User: What is the target?

Advisor: It is a GCN5-related N-acetyltransferase from Algoriphagus, possibly just one domain of the protein.

User: Here are the sequences, with a nanobody as the binder.

Target: MFYDLLYRPRKSRFEIEVEDHVYAYIYFRKNEDRFELFFTFVPEEFRGKGIGEDLVLKTLDFIKKSGWQEIATCPFILAIKSKVARSHPRRSNRQFQSV

Starting design: QVQLQESGGGSVQAGGSLTLSCAASGYTSSNYVRGWFRQAPGKENEGVAAIESSTGDTTYADSVKGRFTISRDNAKDTVYLRMNSLKPEDTAIYYCASVDIDEDFDPSDTYWGQGTQVTVSS

Co-folded model of the target and the binder:
Amino acid sequence: MFYDLLYRPRKSRFEIEVEDHVYAYIYFRKNEDRFELFFTFVPEEFRGKGIGEDLVLKTLDFIKKSGWQEIATCPFILAIKSKVARSHPRRSNRQFQSV
Amino acid sequence: QVQLQESGGGSVQAGGSLTLSCAASGYTSSNYVRGWFRQAPGKENEGVAAIESSTGDTTYADSVKGRFTISRDNAKDTVYLRMNSLKPEDTAIYYCASVDIDEDFDPSDTYWGQGTQVTVSS
């Protein structure tokens, strides 16, 4: 699935349009240079298709490339981040990991 | 499938404390992210604290950091939210939510409790 990420600061959300006028989205609060990502929604008809993960990964990538920080308080976002970290362990960290 | 039951809500004066519990049943996964959302009248549902089972890592919303503490008791399959220095702005329905991360998952794999009311009077 190929969805463009839309940044909607007036609605305080990142979104993708999964169908004409139908959106999956992440709500945020922004202070200084940090996004607090606190809620994720995927329309029921579009669940189970990887759309929520795609939305989260694109949002995190957008924030990173923009030079901003993020924290996530939404368990789904945190679960996605954990899944990615376990699938692609940091190899350079073996030399510098504390024991 | 997992079932979540919240408890510990109630009414307190500003500056008071409450501890919420979220007991899981029917659950077999040892890898999860669990947390608490809250929804105040006329506001969006917002995540306030979460804990990852494998690392013990915790995350807090800025509005509750230093006042709220999330913890777990794996032997009881229970997650707690200790809320200190409560403010009227903390008044909301608090929901427990859980995502299993042992296997492939998607957003529809989020399990929700039924919610418990917290009311903080000024």
């Amino acid at each position: 699935m190929f969805y463009d990420l839309l940044y909607r600061p007036r609605k305080s959300r990142f979104e993708i349009e999964v169908e004409d006028h139908v959106y999956a989205y992440i709500y945020f609060r922004k202070n200084e240079d940090r996004f607090e990502l606190f809620f994720t929604f995927v329309p029921e008809e579009f669940r189970g298709k990887g759309i929520g993960e795609d939305l989260v990964l694109k949002t995190l990538d957008f924030i990173k490339k923009s030079g901003w920080q993020e924290i996530a308080t939404c368990p789904f976002i945190l679960a996605i981040k954990s899944k990615v970290a376990r699938s692609h362990p940091r190899r350079s960290n073996r030399q510098f990991q504390s024991v | 499938q997992v079932q979540l039951q919240e408890s510990g809500g109630g009414s307190v004066q500003a500056g008071g404390s409450l501890t919420l519990s979220c007991a899981a049943s029917g659950y077999t996964s040892s890898n999860y992210v669990r947390g608490w959302f809250r929804q105040a009248p006329g506001k969006e549902n917002e995540g306030v604290a979460a804990i990852e089972s494998s690392t013990g890592d915790t995350t807090y919303a800025d509005s509750v950091k230093g006042r709220f503490t999330i913890s777990r008791d794996n032997a009881k399959d229970t997650v707690y939210l200790r809320m200190n220095s409560l403010k009227p702005e903390d008044t909301a329905i608090y929901y427990c939510a859980s995502v299993d991360i042992d296997e492939d998952f998607d957003p529809s794999d989020t399990y929700w409790g039924q919610g418990t009311q917290v009311t903080v009077s000024s």

Where does the nanobody sit?

Advisor: Its CDRs cover a helical stretch of the target from Pro75 to Arg86 and reach the loop bearing Arg47 and Gly48. Its framework lies against target strands carrying Tyr27, Arg29, Phe38 and Phe39. Numbering is sequential along each chain, with no antibody scheme. All structures and mutation effects here are computed, and none is measured.

User: Is the binder mutation Phe105Met predicted to improve on the starting design?

Advisor: Yes, it is a predicted improvement. In CDR3, methionine lies against target Ala79, Ile80 and Lys83, as phenylalanine does. Binder Asn31 gains a hydrogen bond to target Arg86, while binder Val99 and Ile101 reach target Phe76 and Lys83, respectively. The flexible side chain may let its neighbours settle closer. This becomes the best design so far.

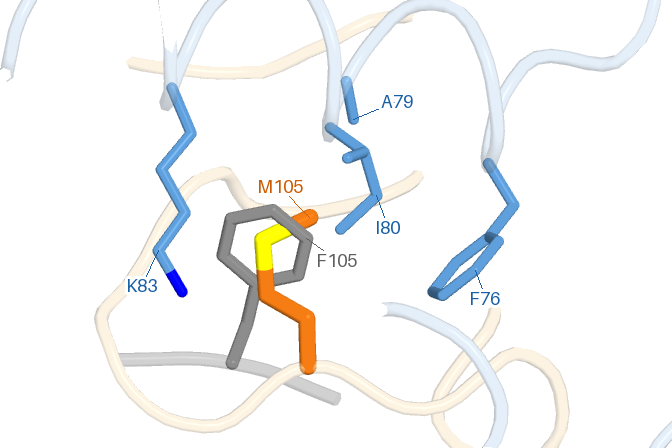
Phe105Met beside target Phe76, Ala79, Ile80 and Lys83, with the old side chain gray, the new one orange and target residues blue. Only one of the repeated predictions is pictured each time, with dashes for its possible hydrogen bonds; the text follows the consensus of the predictions, so the two can differ.

User: With Pro107Glu added, would you predict a stronger or weaker binder?

Advisor: Much weaker, by the prediction. The CDR3 proline nestles against target Thr40, Val42, Gly52 and Phe76, whereas the mutant has no reliable placement. Exchanging a rigid ring for a flexible, charged chain may unsettle the loop in this particular sequence. Pro107 stays.

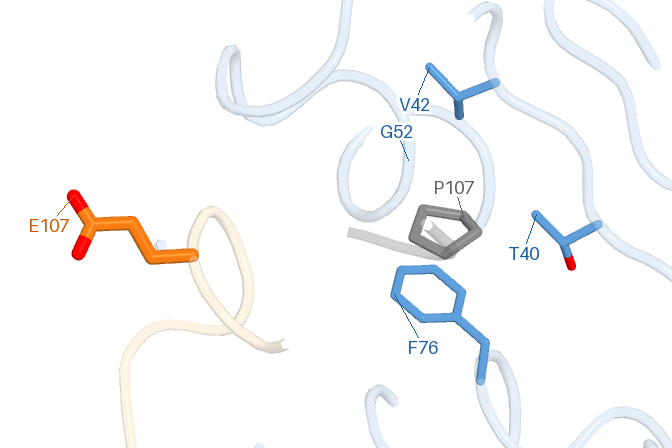
Pro107Glu laid onto the earlier design's pose, near target Thr40, Val42, Gly52 and Phe76.

User: Is Glu52Asp expected to enhance or reduce affinity?

Advisor: It is expected to reduce it. Either acid in this CDR2 position forms a hydrogen bond with target Ser82 and a salt bridge with Arg86. Binder Glu44 loses touch with target Tyr27, but the local contacts do not explain the decline. Glu52 stays.

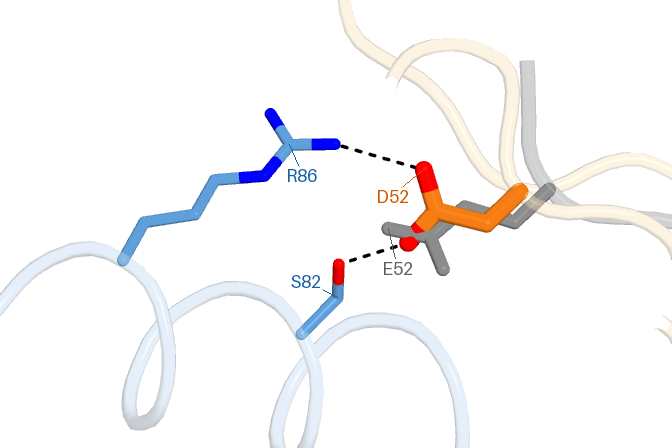
Glu52Asp beside target Ser82 and Arg86.

User: Would Glu52Ile/Glu103Ser/Asp106Asn/Asp109Asn leave binding unaffected?

Advisor: No, predicted binding drops sharply, and the complex becomes uncertain. Isoleucine cannot make Glu52's polar links to target Ser82 and Arg86. In CDR3, the starting point has Glu103 in a backbone hydrogen bond with target Lys83, Asp106 against target Arg47, and Asp109 without a lasting contact. With all these acids removed together, none can be singled out, and the set is dropped.

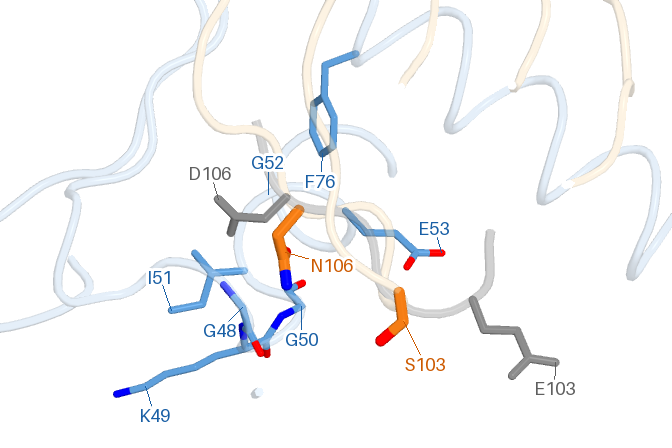
Asp106Asn and Glu103Ser, with target residues Gly48 through Glu53 and Phe76.

User: Can I order Val33Leu without worrying about losing binding?

Advisor: No, binding is predicted to fall steeply. Valine in CDR1 fits against target Pro75, Leu78 and Ala79, and leucine loses Pro75. Framework residues Glu44, Asn45 and Glu46 also lose their packing with target Tyr27, Phe39 and Phe38. The longer side chain may prop the binder away from the surface, so Val33 stays.

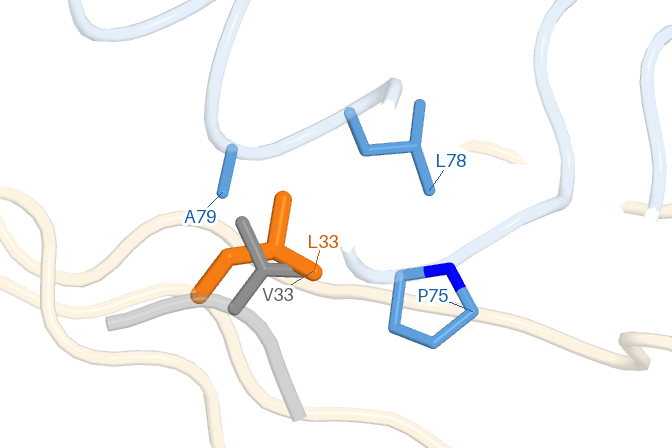
Val33Leu beside target Pro75, Leu78 and Ala79.

User: Is Glu103Tyr predicted to improve on the best design so far?

Advisor: No, it is a large predicted step backward, with no dependable binding arrangement. Glu103's hydrogen bond to target Lys83 involves backbone, which tyrosine also has, so that contact does not explain the result. The glutamate is kept.

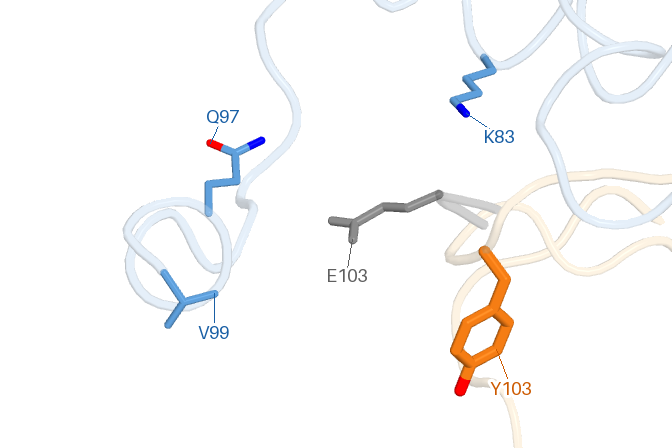
Glu103Tyr with target Lys83, Gln97 and Val99.

User: Would you expect Asp106Glu to bind more strongly or more weakly?

Advisor: Far more weakly, in the prediction. Asp106 rests against target Arg47, and the mutant cannot be placed with confidence. Since the charge is unchanged, side-chain length or shape probably matters here. Asp106 stays.

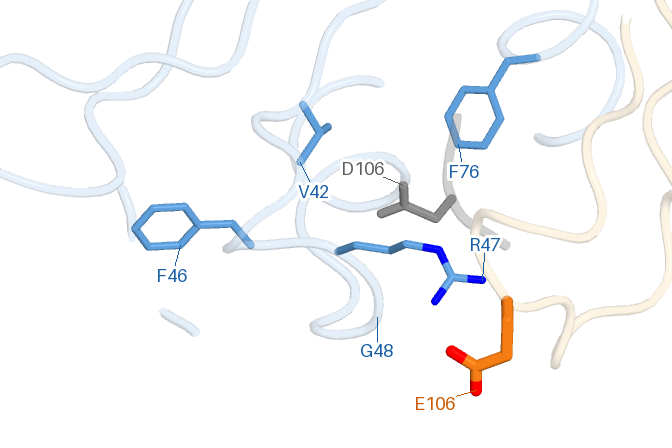
Asp106Glu laid onto the earlier design's pose, near target Val42, Phe46, Arg47, Gly48 and Phe76.

User: Is Asn31Tyr/Asp102Thr/Met105Phe/Pro107Glu expected to enhance or reduce affinity?

Advisor: It is expected to enhance it. The restored Phe105 touches target Phe76 as well as Ala79, Ile80 and Lys83. Glu107 lies against target Val42, Arg47, Gly52 and Phe76, and hydrogen bonds to the Gly52 backbone. Tyr31 and Thr102 make no steady contact, giving up their predecessors' hydrogen bonds to target Arg86 and Lys83. Binder Asp104 gains a salt bridge with target Lys83, though it also nears the like-charged target Glu53.

No single mutation can take the credit. Pro107Glu fares badly alone, so its effect evidently depends on the surrounding sequence. The whole set enters the best design so far.

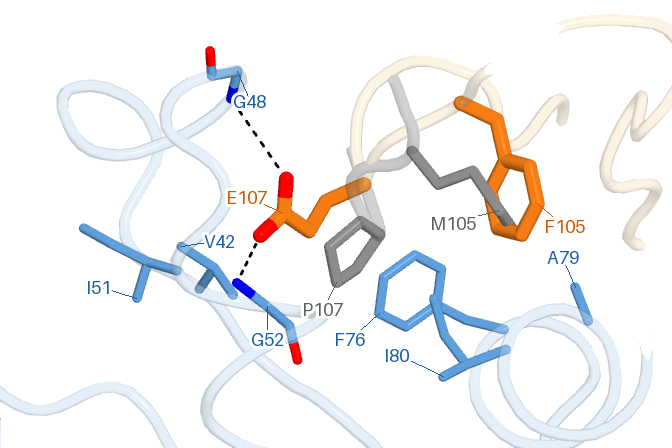
Pro107Glu and Met105Phe among target Val42, Gly48, Ile51, Gly52, Phe76, Ala79 and Ile80.

User: Would Ala97Val leave binding unaffected?

Advisor: No, predicted binding rises. Alanine at the base of CDR3 only grazes target Pro75, while valine sits against it, probably filling a small hydrophobic gap. Binder Tyr31 now hydrogen bonds to target Ser82, including its backbone, and leans on Arg86. Binder Asp104 loses both its salt bridge and its unfavourable approach to target Glu53. Val97 joins the best design so far.

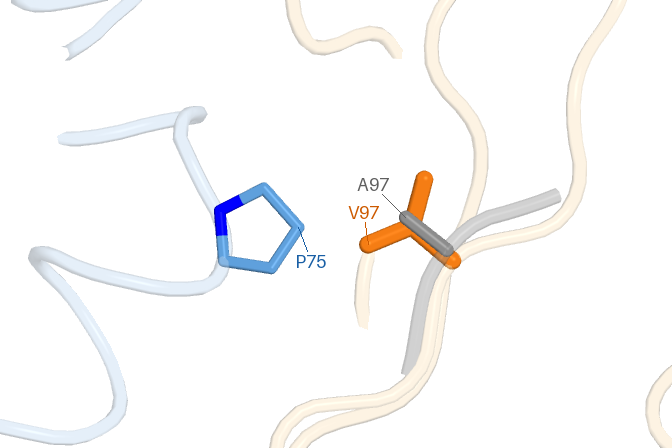
Ala97Val beside target Pro75.

User: Can I order Val33Leu/Asp57Val/Asp106Glu/Thr110Leu without risking binding?

Advisor: No, a large drop is predicted, with no trustworthy pose. Before the changes, Val33 meets target Pro75, Leu78 and Ala79, Asp57 touches target Phe96, Asp106 hydrogen bonds to the target Gly48 backbone, and Thr110 brushes target Phe76. Val33Leu and Asp106Glu each fare badly alone in an earlier design and are plausible causes, but this mutant cannot separate them. None is kept.

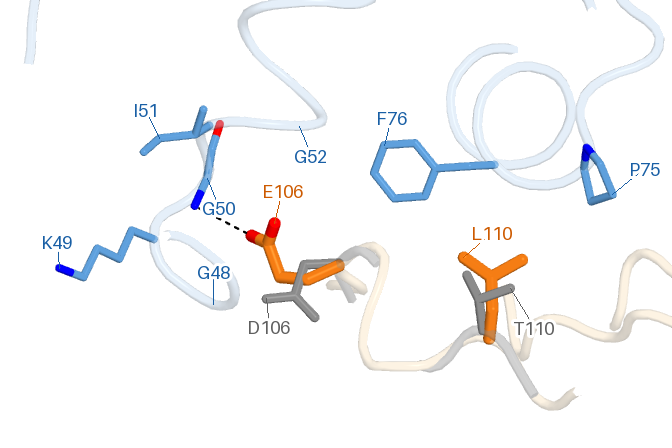
Asp106Glu and Thr110Leu, with target Gly48 through Gly52, Pro75 and Phe76.

User: Is Phe105Tyr predicted to improve on the best design so far?

Advisor: No, it is predicted to be much worse. Phenylalanine sits among target Phe76, Ala79, Ile80 and Lys83, while tyrosine merely skims Lys83. Binder Tyr31 also loses its hydrogen bonds to target Ser82. This largely nonpolar patch accepts methionine and phenylalanine but seems to lack room or a partner for a hydroxyl. Phe105 stays.

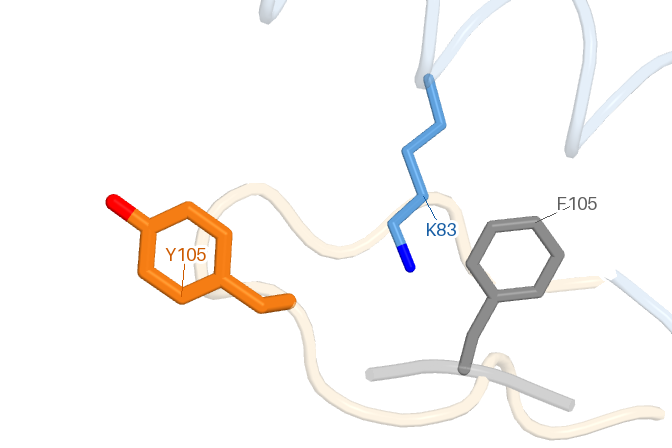
Phe105Tyr near target Lys83, with the old binder laid onto the new pose.

User: Would Ser54Arg make a stronger or weaker binder?

Advisor: Neither, as predicted binding is comparable. The CDR2 serine hardly reaches target Arg86. Arginine lies against it but brings like charges together, so packing and repulsion may cancel. Ser54 stays.

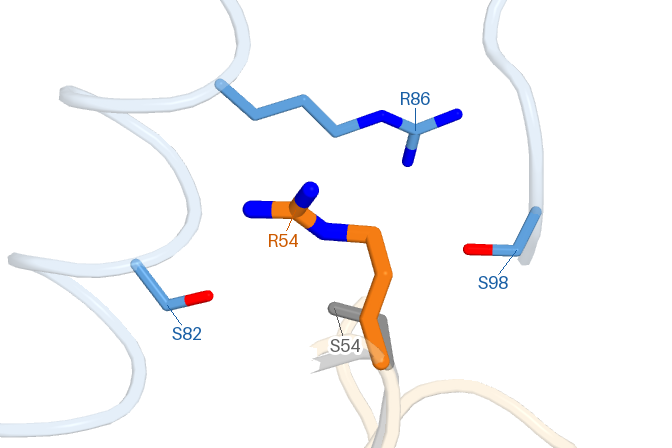
Ser54Arg with target Ser82, Arg86 and Ser98.

User: Is Thr110Val expected to enhance or reduce affinity?

Advisor: It is expected to do neither. Replacing the hydroxyl with a methyl turns a glancing touch on target Phe76 into a fuller contact, but this part of CDR3 apparently gains little from it. Thr110 is retained.

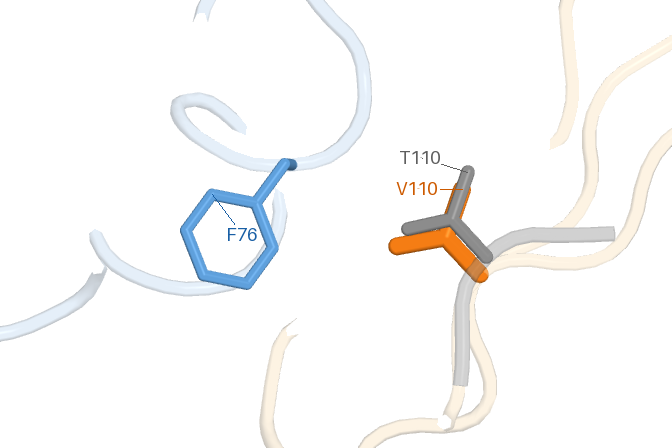
Thr110Val beside target Phe76.

User: Would Tyr31Val/Ser54Asp/Thr58Asp/Phe105Gly leave binding unaffected?

Advisor: No, predicted binding falls heavily, and the binder's position is unresolved. Valine lacks the hydroxyl that Tyr31 offers target Ser82, and glycine has no side chain to cover target Phe76, Ala79 and Ile80. Ser54 and Thr58 have little or no contact to lose. The aromatic losses look the likelier cause, though neither is isolated. The set is discarded.

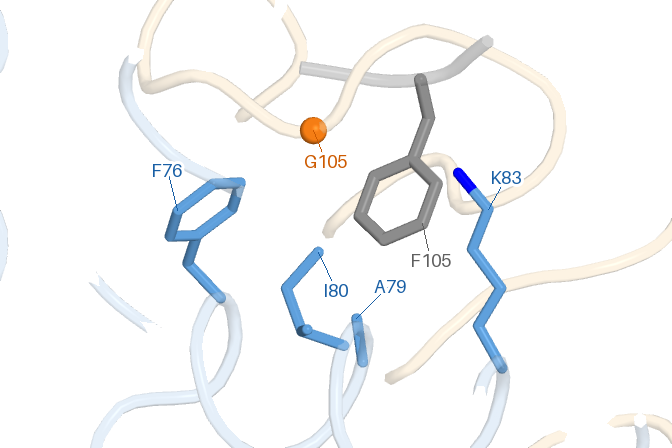
Phe105Gly with target Phe76, Ala79, Ile80 and Lys83.

User: Can I order Asp106Gly without worrying about losing binding?

Advisor: No, the prediction is a severe loss. Aspartate touches target Gly48 and hydrogen bonds to its backbone. With glycine the binder shifts, and position 106 just brushes target Arg29. The aspartate may help hold CDR3 in place, and it stays.

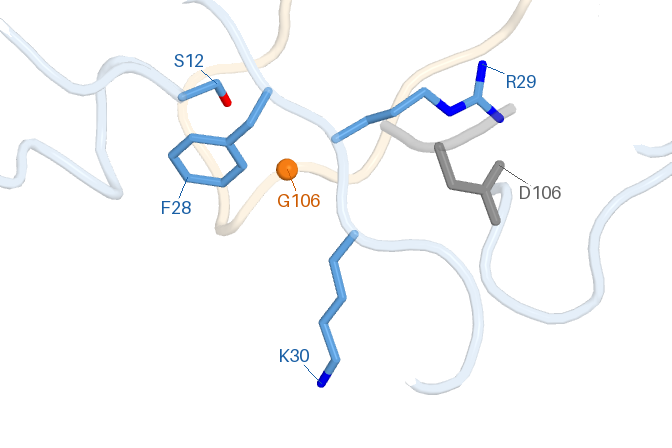
Asp106Gly with target Ser12, Phe28, Arg29 and Lys30, the old binder laid onto the new pose.

User: Is Thr59Trp predicted to improve on the best design so far?

Advisor: No, it is a major predicted setback. Threonine in CDR2 rests on target Ile71, whereas tryptophan meets Leu78 instead. Binder Tyr31 loses its hydrogen bonds to target Ser82, and binder Glu52 its packing there. The large ring probably crowds the interface, so Thr59 stays.

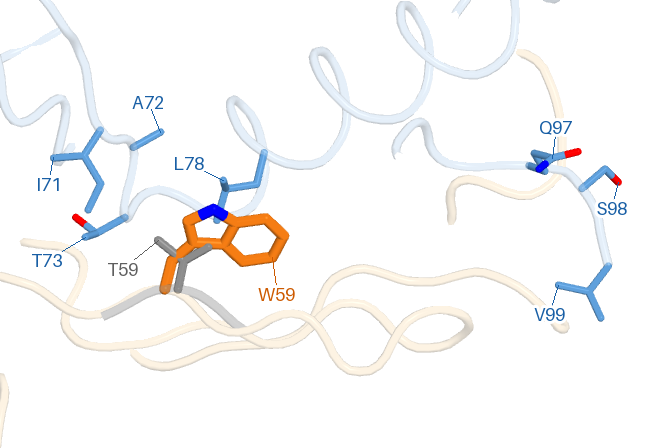
Thr59Trp with target Ile71, Ala72, Thr73, Leu78 and Gln97 through Val99.

User: Would Asp57Asn give a stronger or weaker binder?

Advisor: Neither, with the prediction about level. The CDR2 aspartate touches target Phe96, and asparagine has no persistent contact. That suggests both the contact and the charge matter little. Asp57 is kept.

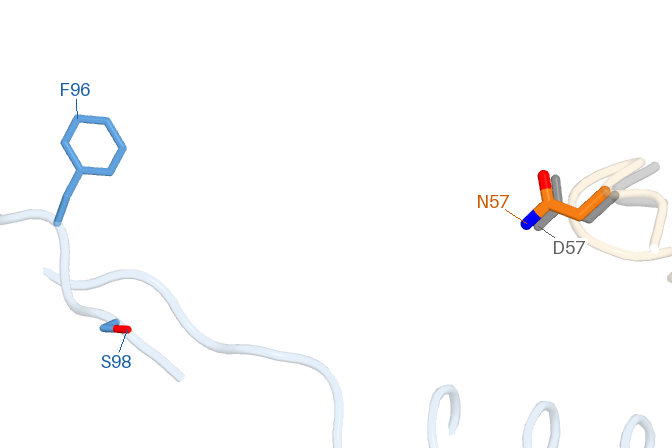
Asp57Asn with target Phe96 and Ser98.

User: Is Asp106Phe expected to enhance or reduce affinity?

Advisor: It is expected to reduce it greatly. The ring spreads over target Gly48, Lys49 and Gly50 but gives up the hydrogen bond to Gly48. The binder shifts, and its Tyr31 loses target Ser82 and Arg86. Extra surface seems a poor substitute for a short polar contact, so Asp106 stays.

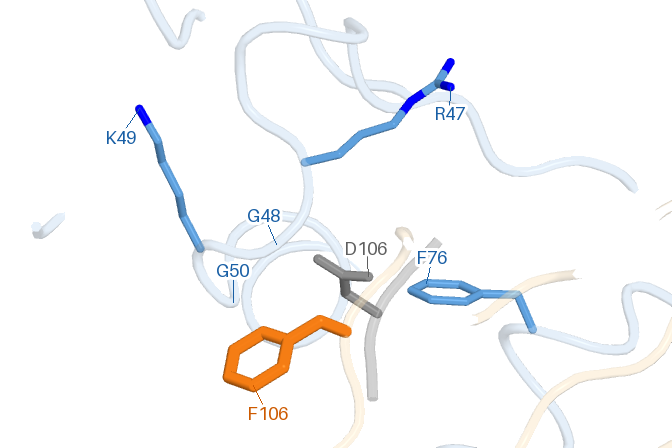
Asp106Phe beside target Arg47, Gly48, Lys49, Gly50 and Phe76.

User: Would Asp106Tyr leave binding unaffected?

Advisor: No, predicted binding drops, though less than with phenylalanine. Tyrosine also covers target Gly48, Lys49 and Gly50 without aspartate's hydrogen bond, and binder Tyr31 again loses target Ser82 and Arg86. New links may soften the loss: binder Asp104 forms a salt bridge with target Lys83, Ile101 a backbone hydrogen bond with target Arg86, and Glu107 a hydrogen bond to the target Gly48 backbone. Asp106 stays.

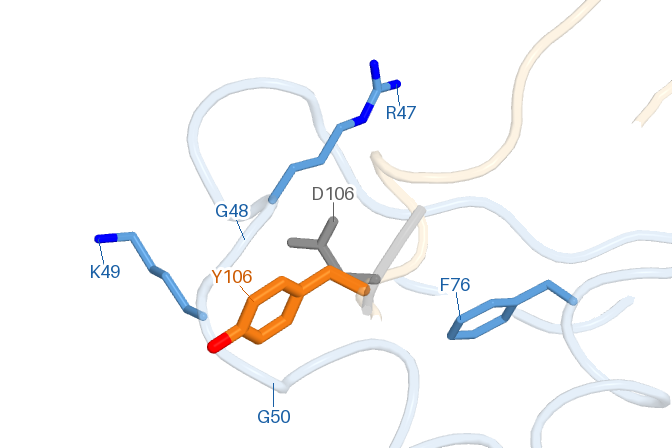
Asp106Tyr beside target Arg47, Gly48, Lys49, Gly50 and Phe76.

User: Which design is best overall?

Advisor: The one carrying Asn31Tyr/Ala97Val/Asp102Thr/Pro107Glu, with position 105 back at phenylalanine. It is predicted to bind far better than the start, with a confidently modelled interface.

Final design: QVQLQESGGGSVQAGGSLTLSCAASGYTSSYYVRGWFRQAPGKENEGVAAIESSTGDTTYADSVKGRFTISRDNAKDTVYLRMNSLKPEDTAIYYCVSVDITEDFDESDTYWGQGTQVTVSS

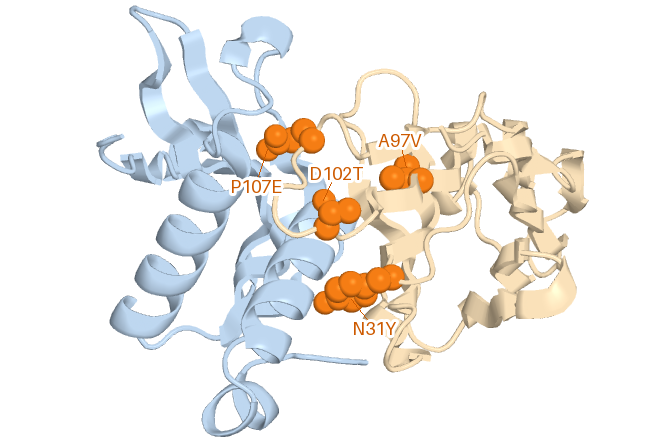
The whole final complex, with the target pale blue, the binder pale orange and side chains that differ from the start as orange spheres.

User: What does this target want from a binder?

Advisor: The predictions favor closely fitted nonpolar side chains over target Pro75, Phe76, Leu78, Ala79 and Ile80. That means valine at binder positions 33, 97 and 99, and phenylalanine at 105, where methionine also works in the starting sequence. Around that patch they favor binder Tyr31 and Glu52 facing target Ser82, Asp106 at the target Gly48 backbone, and the retained Glu103. Glu107 suits the area by target Gly52, but is favored only alongside its companion mutations.

The framework supplies further contacts, though none is tested by mutation. Binder Phe37 meets target Phe39 and Pro75, Gly47 pairs with the target Phe38 backbone, and Glu46 and Asp62 form salt bridges with target Arg29 and Arg34.

Binder positions 54, 57 and 110 tolerate the single changes tried, without gain. The predictions argue against leucine at 33, a shorter acid at 52, tryptophan at 59, tyrosine at 103 or 105, and every replacement tried for Asp106.